The target was a gene product 88 domain-containing protein from Actinomycetes. Its binding site spanned helices, strands and loops, and combined leucine, proline and tryptophan surfaces with charged arginines and glutamates.

Target sequence: MTDTKSGTRRWLLTQNRQLRQEGIFNWPLPAFAGRLEDGRTYNTCPEAGACARLCYARTGTYRFRNVLDAHERNLKMILDTLDEWEQQMSEELRHKRYQGKWIRLHDSGDFFSNDYLAAWLRIMRSAPDGVRFYCYTKAVSRFRQLVEPDPPKNFLWCYSLGGTEDHMLDLESERHAEVFHNVEALEAAGYSDQTESDLLAVLGPERVGIPANPIKHLLKRQGLETFGSLQRKMDAEREARKQRATKKAEAFPVPTPPG

The binder was a nanobody of 123 residues, numbered sequentially along the chain rather than by an antibody scheme.

Starting sequence: QVQLVESGGGLVQPGGSLRLSCAASGFTDMTLLGTWVRQAPGKGPEWIATIPKDGDIFYDDSTKGRFTISRDNAKNTLYLQMTSLKPEDTALYYCAKFVLKKQPVGIRQVSYRGPGTQVTVSS

Folding the sequences together gives this model.
């Protein structure tokens, strides 16, 4: 289906050097928020919280126009031609190159809508034996609704801290990933360093530790905090502001109009 | 009510072998994967191997070829066969299971882990 003229086949799924060495293919989206060339705005991770201020996926090669163009092209397929994309992806995954391989969803972006996640779930359930899927996600409520009641047998996931829905997780029993400022910090907290293999997201210990990339201005912003601890601080500030607003409304109620 | 119990650890000389067992009881939920992890004093947990419900087995590179994960579904038991043991393999070894657990609001992916069994490799 994705074959084009001159015998060159255009694949939807991509690989970088590191993922290729592990037998992993990737479907990337633009990271977080942006604007398409046609003027439409988008947000591929609506549950992003503290992680949006420290978004490492928007740095380095992800800032190059040609990379962003490719990711936005992928997003446009989802937004404009979802059913056709679903069929095309399903057909592509039947190719022998994916047998015994993993599909990562996503190294940038997240499951940003119910229709998009539902399409992936249909793709996963129809995929040939030997094709496996995994992800990090911040979309806790969406997974509670669409995935957890009847998860595909070939799909594993890890909840990524730093999102607005972190409070919904039971960190003592649910697989999750936490971003620390360095390896020493994650080990001291009892987390396992994920950097040796991307598949440790779903195949290793349930407390997945990710050392922050050494991007100087982002490290300064993060300090000694984790993405999860920053999110908890943001949640507490939001709750405190809400309580002050409630007390102010009680002190100055809206007058009842005269008869 | 749910329990994982490791056994088979102990003191062994370098070059020796051990077989660790992880007996699971009280599990009524579907298992997604079983895993072996080790932790030496003062270090973070170190992944060894994972055996999913179906499909391929995965190993960390540092022990690949020396350690073998397996399971006996009839006995609800995971195993770790260790050979060519080295002093740096000294650690607490524990198993973990990830399951799909039914809860009032749906099915959740949940992990359980055992207390571990000590392996000491010394002359």
């Amino acid at each position: 289906m994705t074959d084009t003229k001159s015998g060159t086949r255009r694949w939807l799924l991509t690989q970088n050097r590191q993922l290729r060495q592990e037998g992993i293919f990737n479907w990337p989206l633009p990271a977080f928020a942006g604007r398409l060339e046609d003027g439409r705005t988008y947000n591929t991770c609506p549950e992003a919280g503290a992680c949006a201020r420290l978004c490492y996926a928007r740095t380095g090669t992800y800032r190059f126009r040609n990379v962003l163009d490719a990711h936005e092209r992928n997003l446009k397929m989802i937004l404009d031609t979802l059913d056709e994309w679903e069929q095309q992806m399903s057909e592509e995954l039947r190719h022998k190159r994916y047998q015994g391989k993993w599909i990562r969803l996503h190294d940038s972006g997240d499951f940003f809508s119910n229709d998009y996640l539902a399409a992936w779930l249909r793709i996963m359930r129809s995929a040939p034996d030997g094709v496996r899927f995994y992800c990090y996600t911040k979309a806790v409520s969406r997974f509670r609704q669409l995935v957890e009641p009847d998860p595909p047998k070939n799909f594993l996931w890890c909840y990524s801290l730093g999102g607005t829905e972190d409070h919904m997780l039971d960190l003592e029993s649910e697989r999750h990933a936490e971003v620390f400022h360095n390896v020493e910090a994650l080990e001291a907290a009892g987390y396992s360093d994920q950097t040796e293999s991307d598949l440790l997201a779903v195949l290793g210990p349930e407390r997945v530790g990710i050392p922050a990339n050494p991007i100087k201005h982002l490290l300064k912003r993060q300090g000694l905090e984790t993405f999860g601890s920053l999110q908890r601080k943001m949640d507490a500030e939001r709750e405190a502001r809400k309580q002050r607003a409630t007390k102010k409304a009680e002190a100055f109620p809206v007058p009842t109009p005269p008869g | 009510q749910v329990q994982l119990v490791e056994s088979g650890g102990g003191l062994v000389q370098p070059g020796g072998s051990l077989r660790l067992s992880c007996a699971a009881s009280g599990f009524t939920d579907m298992t997604l994967l079983g895993t072996w992890v080790r932790q030496a004093p003062g270090k973070g947990p170190e992944w060894i191997a994972t055996i999913p419900k179906d499909g391929d087995i995965f190993y960390d590179d540092s022990t690949k070829g020396r350690f073998t994960i397996s399971r006996d579904n009839a006995k609800n038991t995971l195993y770790l066969q260790m050979t060519s043991l080295k002093p740096e393999d000294t650690a607490l070894y524990y198993c973990a299971k990830f399951v799909l657990k039914k809860q009032p609001v749906g099915i959740r992916q949940v992990s359980y882990r055992g207390p571990g069994t000590q392996v000491t490799v010394s002359s």

All structures and shifts in binding described here came from computation, and none was measured.

## Design 1: L100F

Following L100F in CDR3, predicted binding was essentially unchanged. Leucine had rested against target P151, and phenylalanine kept that contact while also reaching target W157. The added contact brought no evident benefit, so the starting sequence remained the working design.

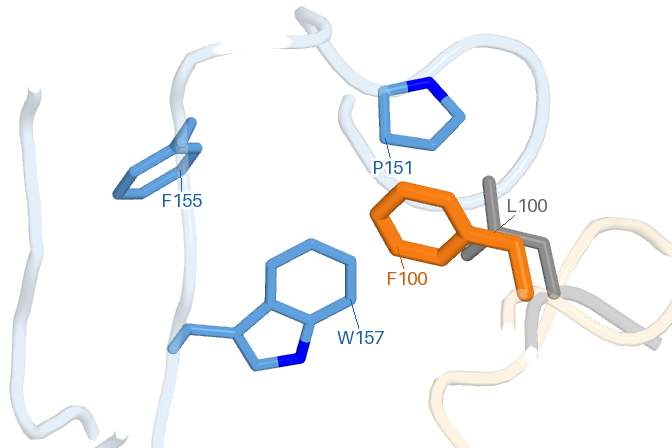
L100F is shown with the old side chain in gray, the new one in orange, and target P151, F155 and W157 in blue. Throughout, dashed lines are the polar contacts of just the one model drawn; the discussion ignores those that don't recur across predictions.

## Design 2: G55E

The next change was G55E in CDR2, and computed affinity worsened sharply. Glycine had only grazed target R132. Although glutamate can pair with arginine, the variant could not be placed reliably on the target. The loop may have needed glycine's small size or backbone freedom, and G55 was kept.

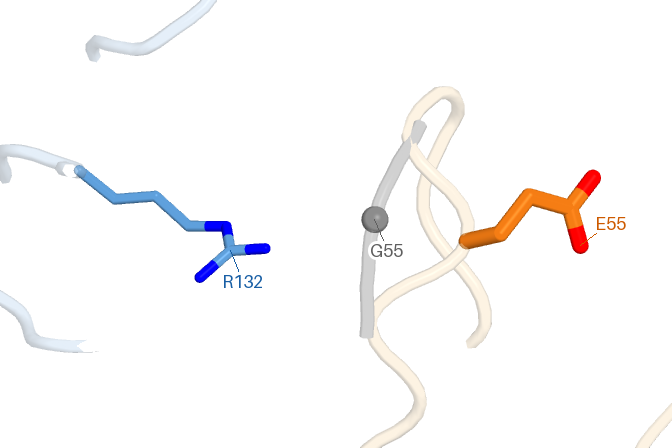
G55E is overlaid on the earlier pose beside target R132.

## Design 3: S111Y

S111Y in CDR3 was predicted to leave the nanobody binding about as tightly as before. Serine had made a backbone-to-backbone hydrogen bond with target S173 and touched target E206. Tyrosine preserved both interactions, adding packing against S173 and a hydrogen bond to E206. These additions may have merely offset lost interactions with water. Serine stayed.

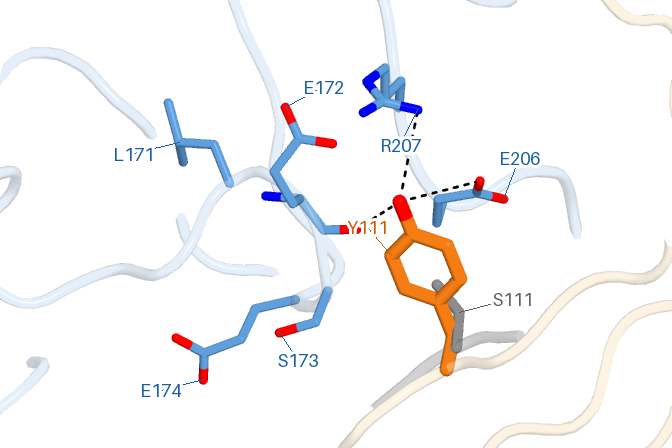
S111Y is shown with nearby target residues, including S173 and E206.

## Design 4: R108G

With R108G in CDR3, the modelled nanobody bound far more loosely. Arginine had formed a salt bridge with target E148 and lain against target R144, despite their like charges. Glycine gave no dependable binding arrangement, suggesting that the salt bridge and packing outweighed any repulsion, although added loop flexibility could also have contributed. R108 was retained.

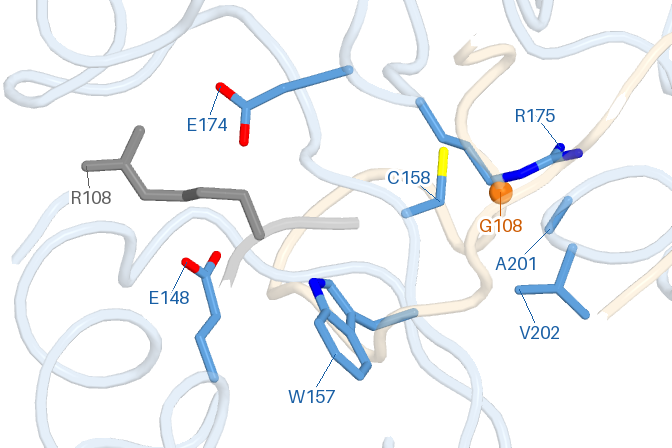
R108G is superimposed on the earlier pose, with target residues including E148, E174 and R175.

## Design 5: L33V

After L33V in CDR1, the complex showed much the same predicted binding. Leucine had brushed target L156, V202 and L203, and valine still lightly touched both leucines. A shorter hydrophobic side chain seemed adequate, but the change offered no advantage and was set aside.

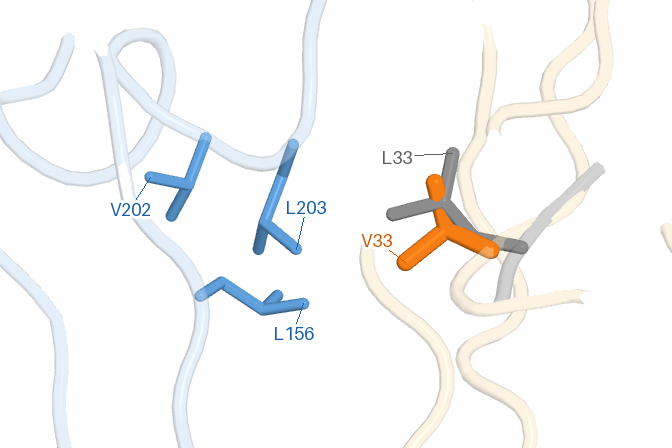
L33V is shown beside target L156, V202 and L203.

## Design 6: S111E

S111E came next in CDR3, and predicted affinity fell steeply. Serine's backbone bond to target S173 and contact with target E206 gave way to an uncertain placement of the nanobody. Since the larger tyrosine had been tolerated, repulsion from E206 was a likelier cause than crowding. The change was discarded.

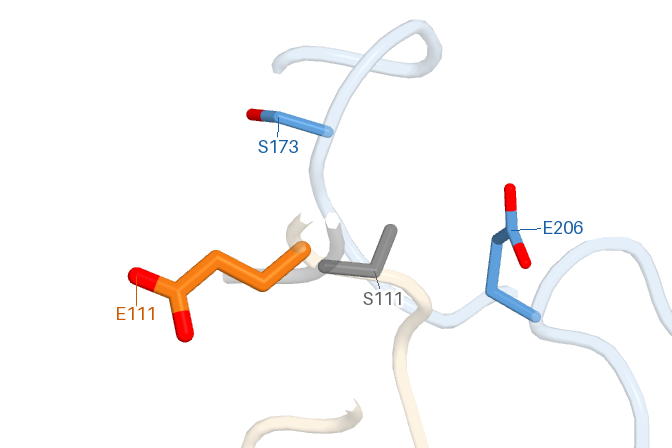
S111E is laid onto the earlier pose near target S173 and E206.

## Design 7: F58Y

F58Y in CDR2 was predicted to leave the nanobody binding more tightly. Phenylalanine had packed against target W102 and L203. Tyrosine kept the L203 contact, reached target L199 and hydrogen-bonded to W102, so its hydroxyl appeared to suit the polar edge of this hydrophobic patch.

The gain came despite the loss of a salt bridge between binder D56 and target R132, and of packing between binder I107 and target P149. F58Y entered the working design.

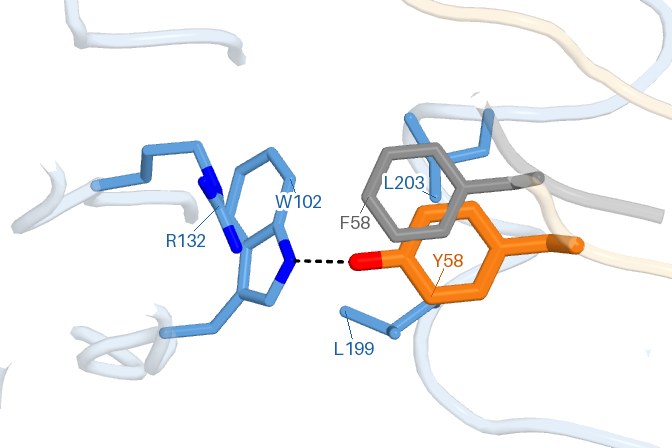
F58Y is shown among target W102, R132, L199 and L203.

## Design 8: T35M

With T35M in CDR1, computed binding was far weaker than in the working design. Threonine had made only glancing contact with target L203, and the methionine variant yielded no trustworthy complex. The longer side chain may have lacked room, so T35 stayed.

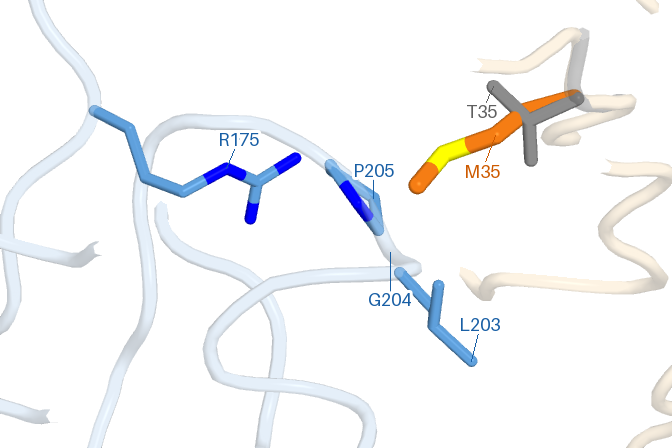
T35M is overlaid on the earlier pose with target R175, L203, G204 and P205.

## Design 9: L33G

Following L33G in CDR1, predicted binding was severely impaired. In the working design, leucine now sat against target L203, whereas glycine left the nanobody without a well-defined position. Given that valine had been tolerated earlier, this site seemed to need some hydrophobic bulk, either to meet the target or to support the loop. Leucine was kept.

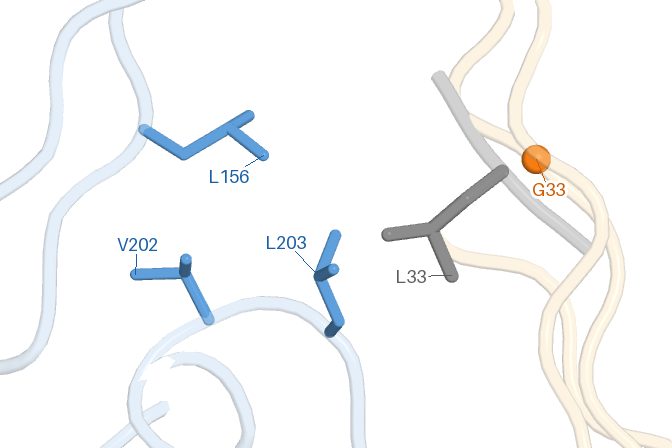
L33G is superimposed on the earlier pose beside target L156, V202 and L203.

## Design 10: F98L

The next change was F98L in CDR3, and computed affinity improved. Phenylalanine had leaned on target R175, while leucine only skimmed target L156. Elsewhere, binder R108 gained contact with target E174. The sparser contacts at position 98 did not explain the gain, though a smaller side chain may have let the loop settle differently. F98L was carried forward alongside F58Y.

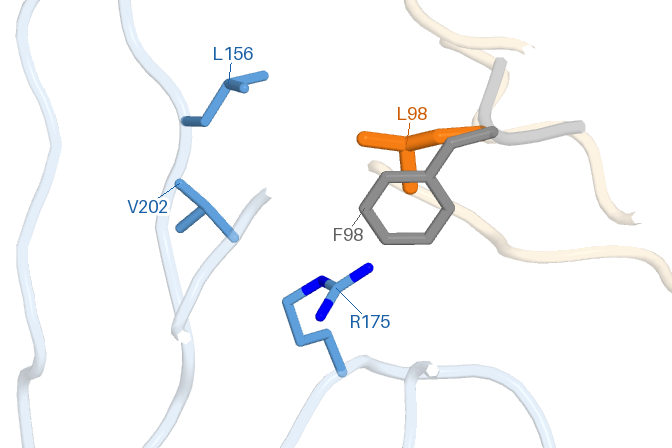
F98L is shown with target L156, R175 and V202.

## Design 11: I107Y

I107Y in CDR3 was predicted to leave the nanobody binding far more tightly. Both isoleucine and tyrosine made a backbone-to-backbone hydrogen bond with target E148 and lay against target P151. The contact gained was elsewhere, between binder L98 and target R175.

Aromatic rings often stack well on proline, so tyrosine may have made better use of P151, although the contacts alone did not account for so large a gain. I107Y joined the working design.

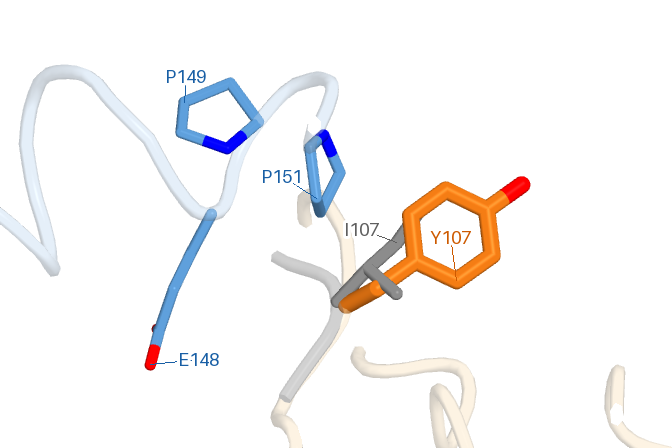
I107Y is shown beside target E148, P149 and P151.

## Design 12: L100G

With L100G in CDR3, the modelled nanobody bound much more loosely. Leucine had shared target P151 with binder Y107, and no reliable pose emerged once its side chain was removed. Lost hydrophobic packing and a more mobile loop were both plausible causes. The change was dropped.

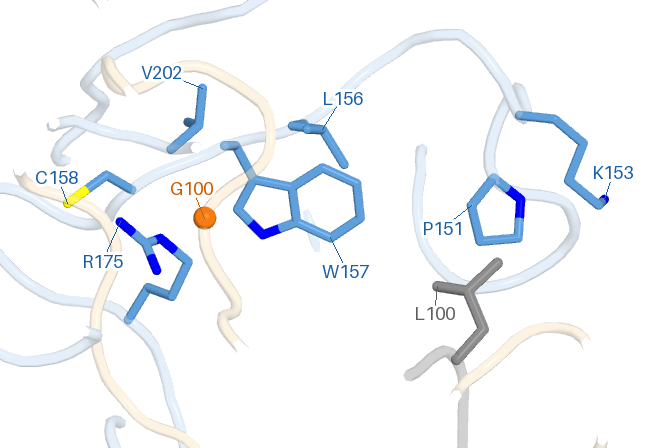
L100G is laid onto the earlier pose, with target residues including P151, K153 and W157.

## Design 13: Y58A

After Y58A in CDR2, predicted binding was about the same. Tyrosine had by now been hydrogen-bonded to target W102 and R132 and packed against W102 and L203. Alanine kept only a faint contact with target L203, and binder L98 lost its packing against target R175.

The contacts did not explain this tolerance. Perhaps the revised CDR3 had made position 58 less important. The working design retained tyrosine.

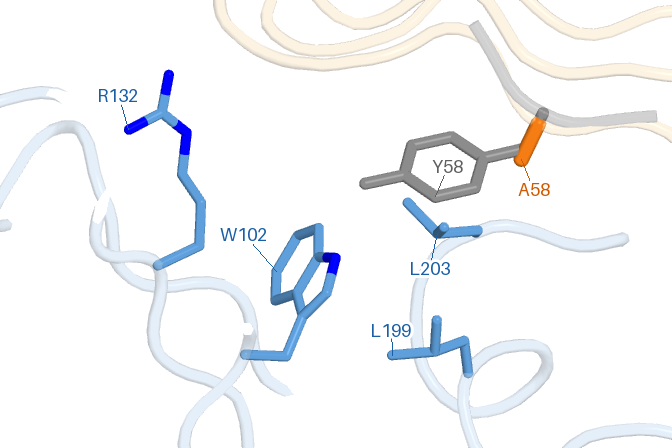
Y58A is shown among target W102, R132, L199 and L203.

## Design 14: L100V

L100V followed in CDR3, and computed affinity worsened greatly. Leucine had reached target P151, but the valine variant could not be positioned with confidence. Phenylalanine had been tolerated in the starting design, whereas glycine and valine both fared badly here, which suggested a need for reach as well as hydrophobicity. L100 remained.

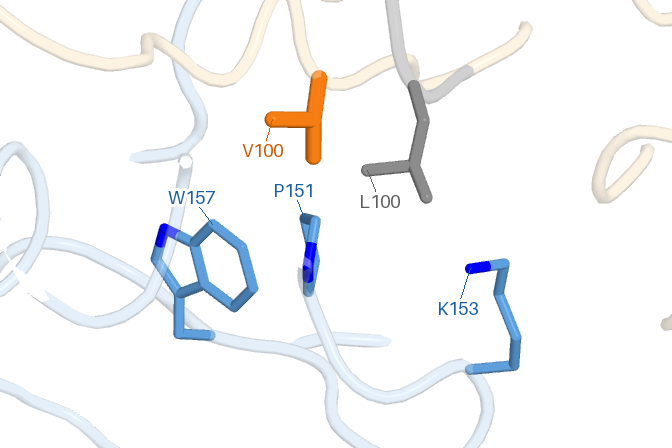
L100V is overlaid on the earlier pose near target P151, K153 and W157.

## Design 15: G106T

G106T in CDR3 was predicted to leave the nanobody binding far less tightly. Glycine had lightly touched target E148 and P149. Threonine packed against E148, and binder T35 gained a hydrogen bond to the backbone of target L203.

However, binder P45 lost its backbone hydrogen bond and packing with target S192, and binder L98 lost its packing against target R175. These distant effects suggested that threonine had altered the loop and shifted how the nanobody sat. Glycine was kept.

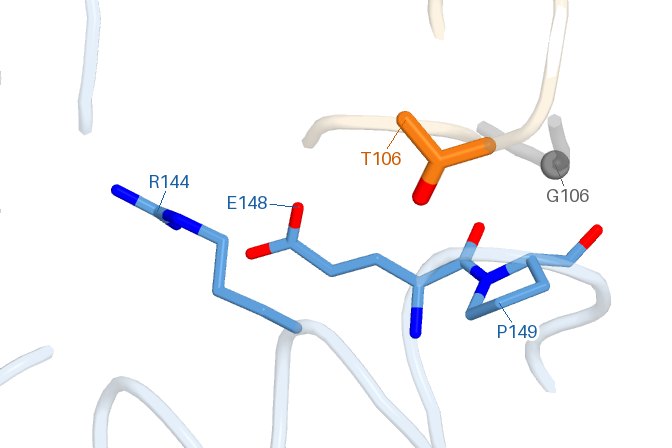
G106T is shown beside target R144, E148 and P149.

## The resulting design and the target's preferences

The best design overall was design 11, which combined F58Y, F98L and I107Y. It was predicted to bind far better than the starting nanobody, with a confidently modelled interface.

Final sequence: QVQLVESGGGLVQPGGSLRLSCAASGFTDMTLLGTWVRQAPGKGPEWIATIPKDGDIYYDDSTKGRFTISRDNAKNTLYLQMTSLKPEDTALYYCAKLVLKKQPVGYRQVSYRGPGTQVTVSS

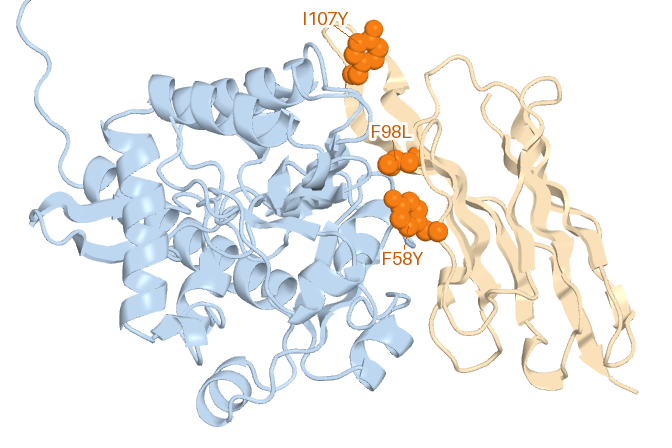
The whole final complex is shown with the target in pale blue, the binder in pale orange, and the side chains changed by F58Y, F98L and I107Y as orange spheres.

The predictions favored a binder that covered two largely hydrophobic patches. At target P151, they preferred tyrosine at binder position 107 and a hydrophobic side chain with at least leucine's reach at 100. Around target L200, L203 and P205, contact came from binder L33, V37, W47, T50 and Y58. Leucine or valine served at 33, while tyrosine improved on phenylalanine at 58, although alanine later did about as well.

Around these patches, the predictions favored leucine over phenylalanine at 98, arginine at 108 opposite target E148, and uncharged serine or tyrosine at 111 beside target E206. Binder P45, T50 and Q109 supplied hydrogen bonds involving backbone atoms, but like V37 and W47 they were never varied, so their side-chain needs remained unknown.

The changes to avoid, by these predictions, were stripping the side chain from 33, 100 or 108, shortening 100 to valine, lengthening 35 to methionine, placing glutamate at 111, and replacing the glycines at 55 and 106 with glutamate and threonine, respectively.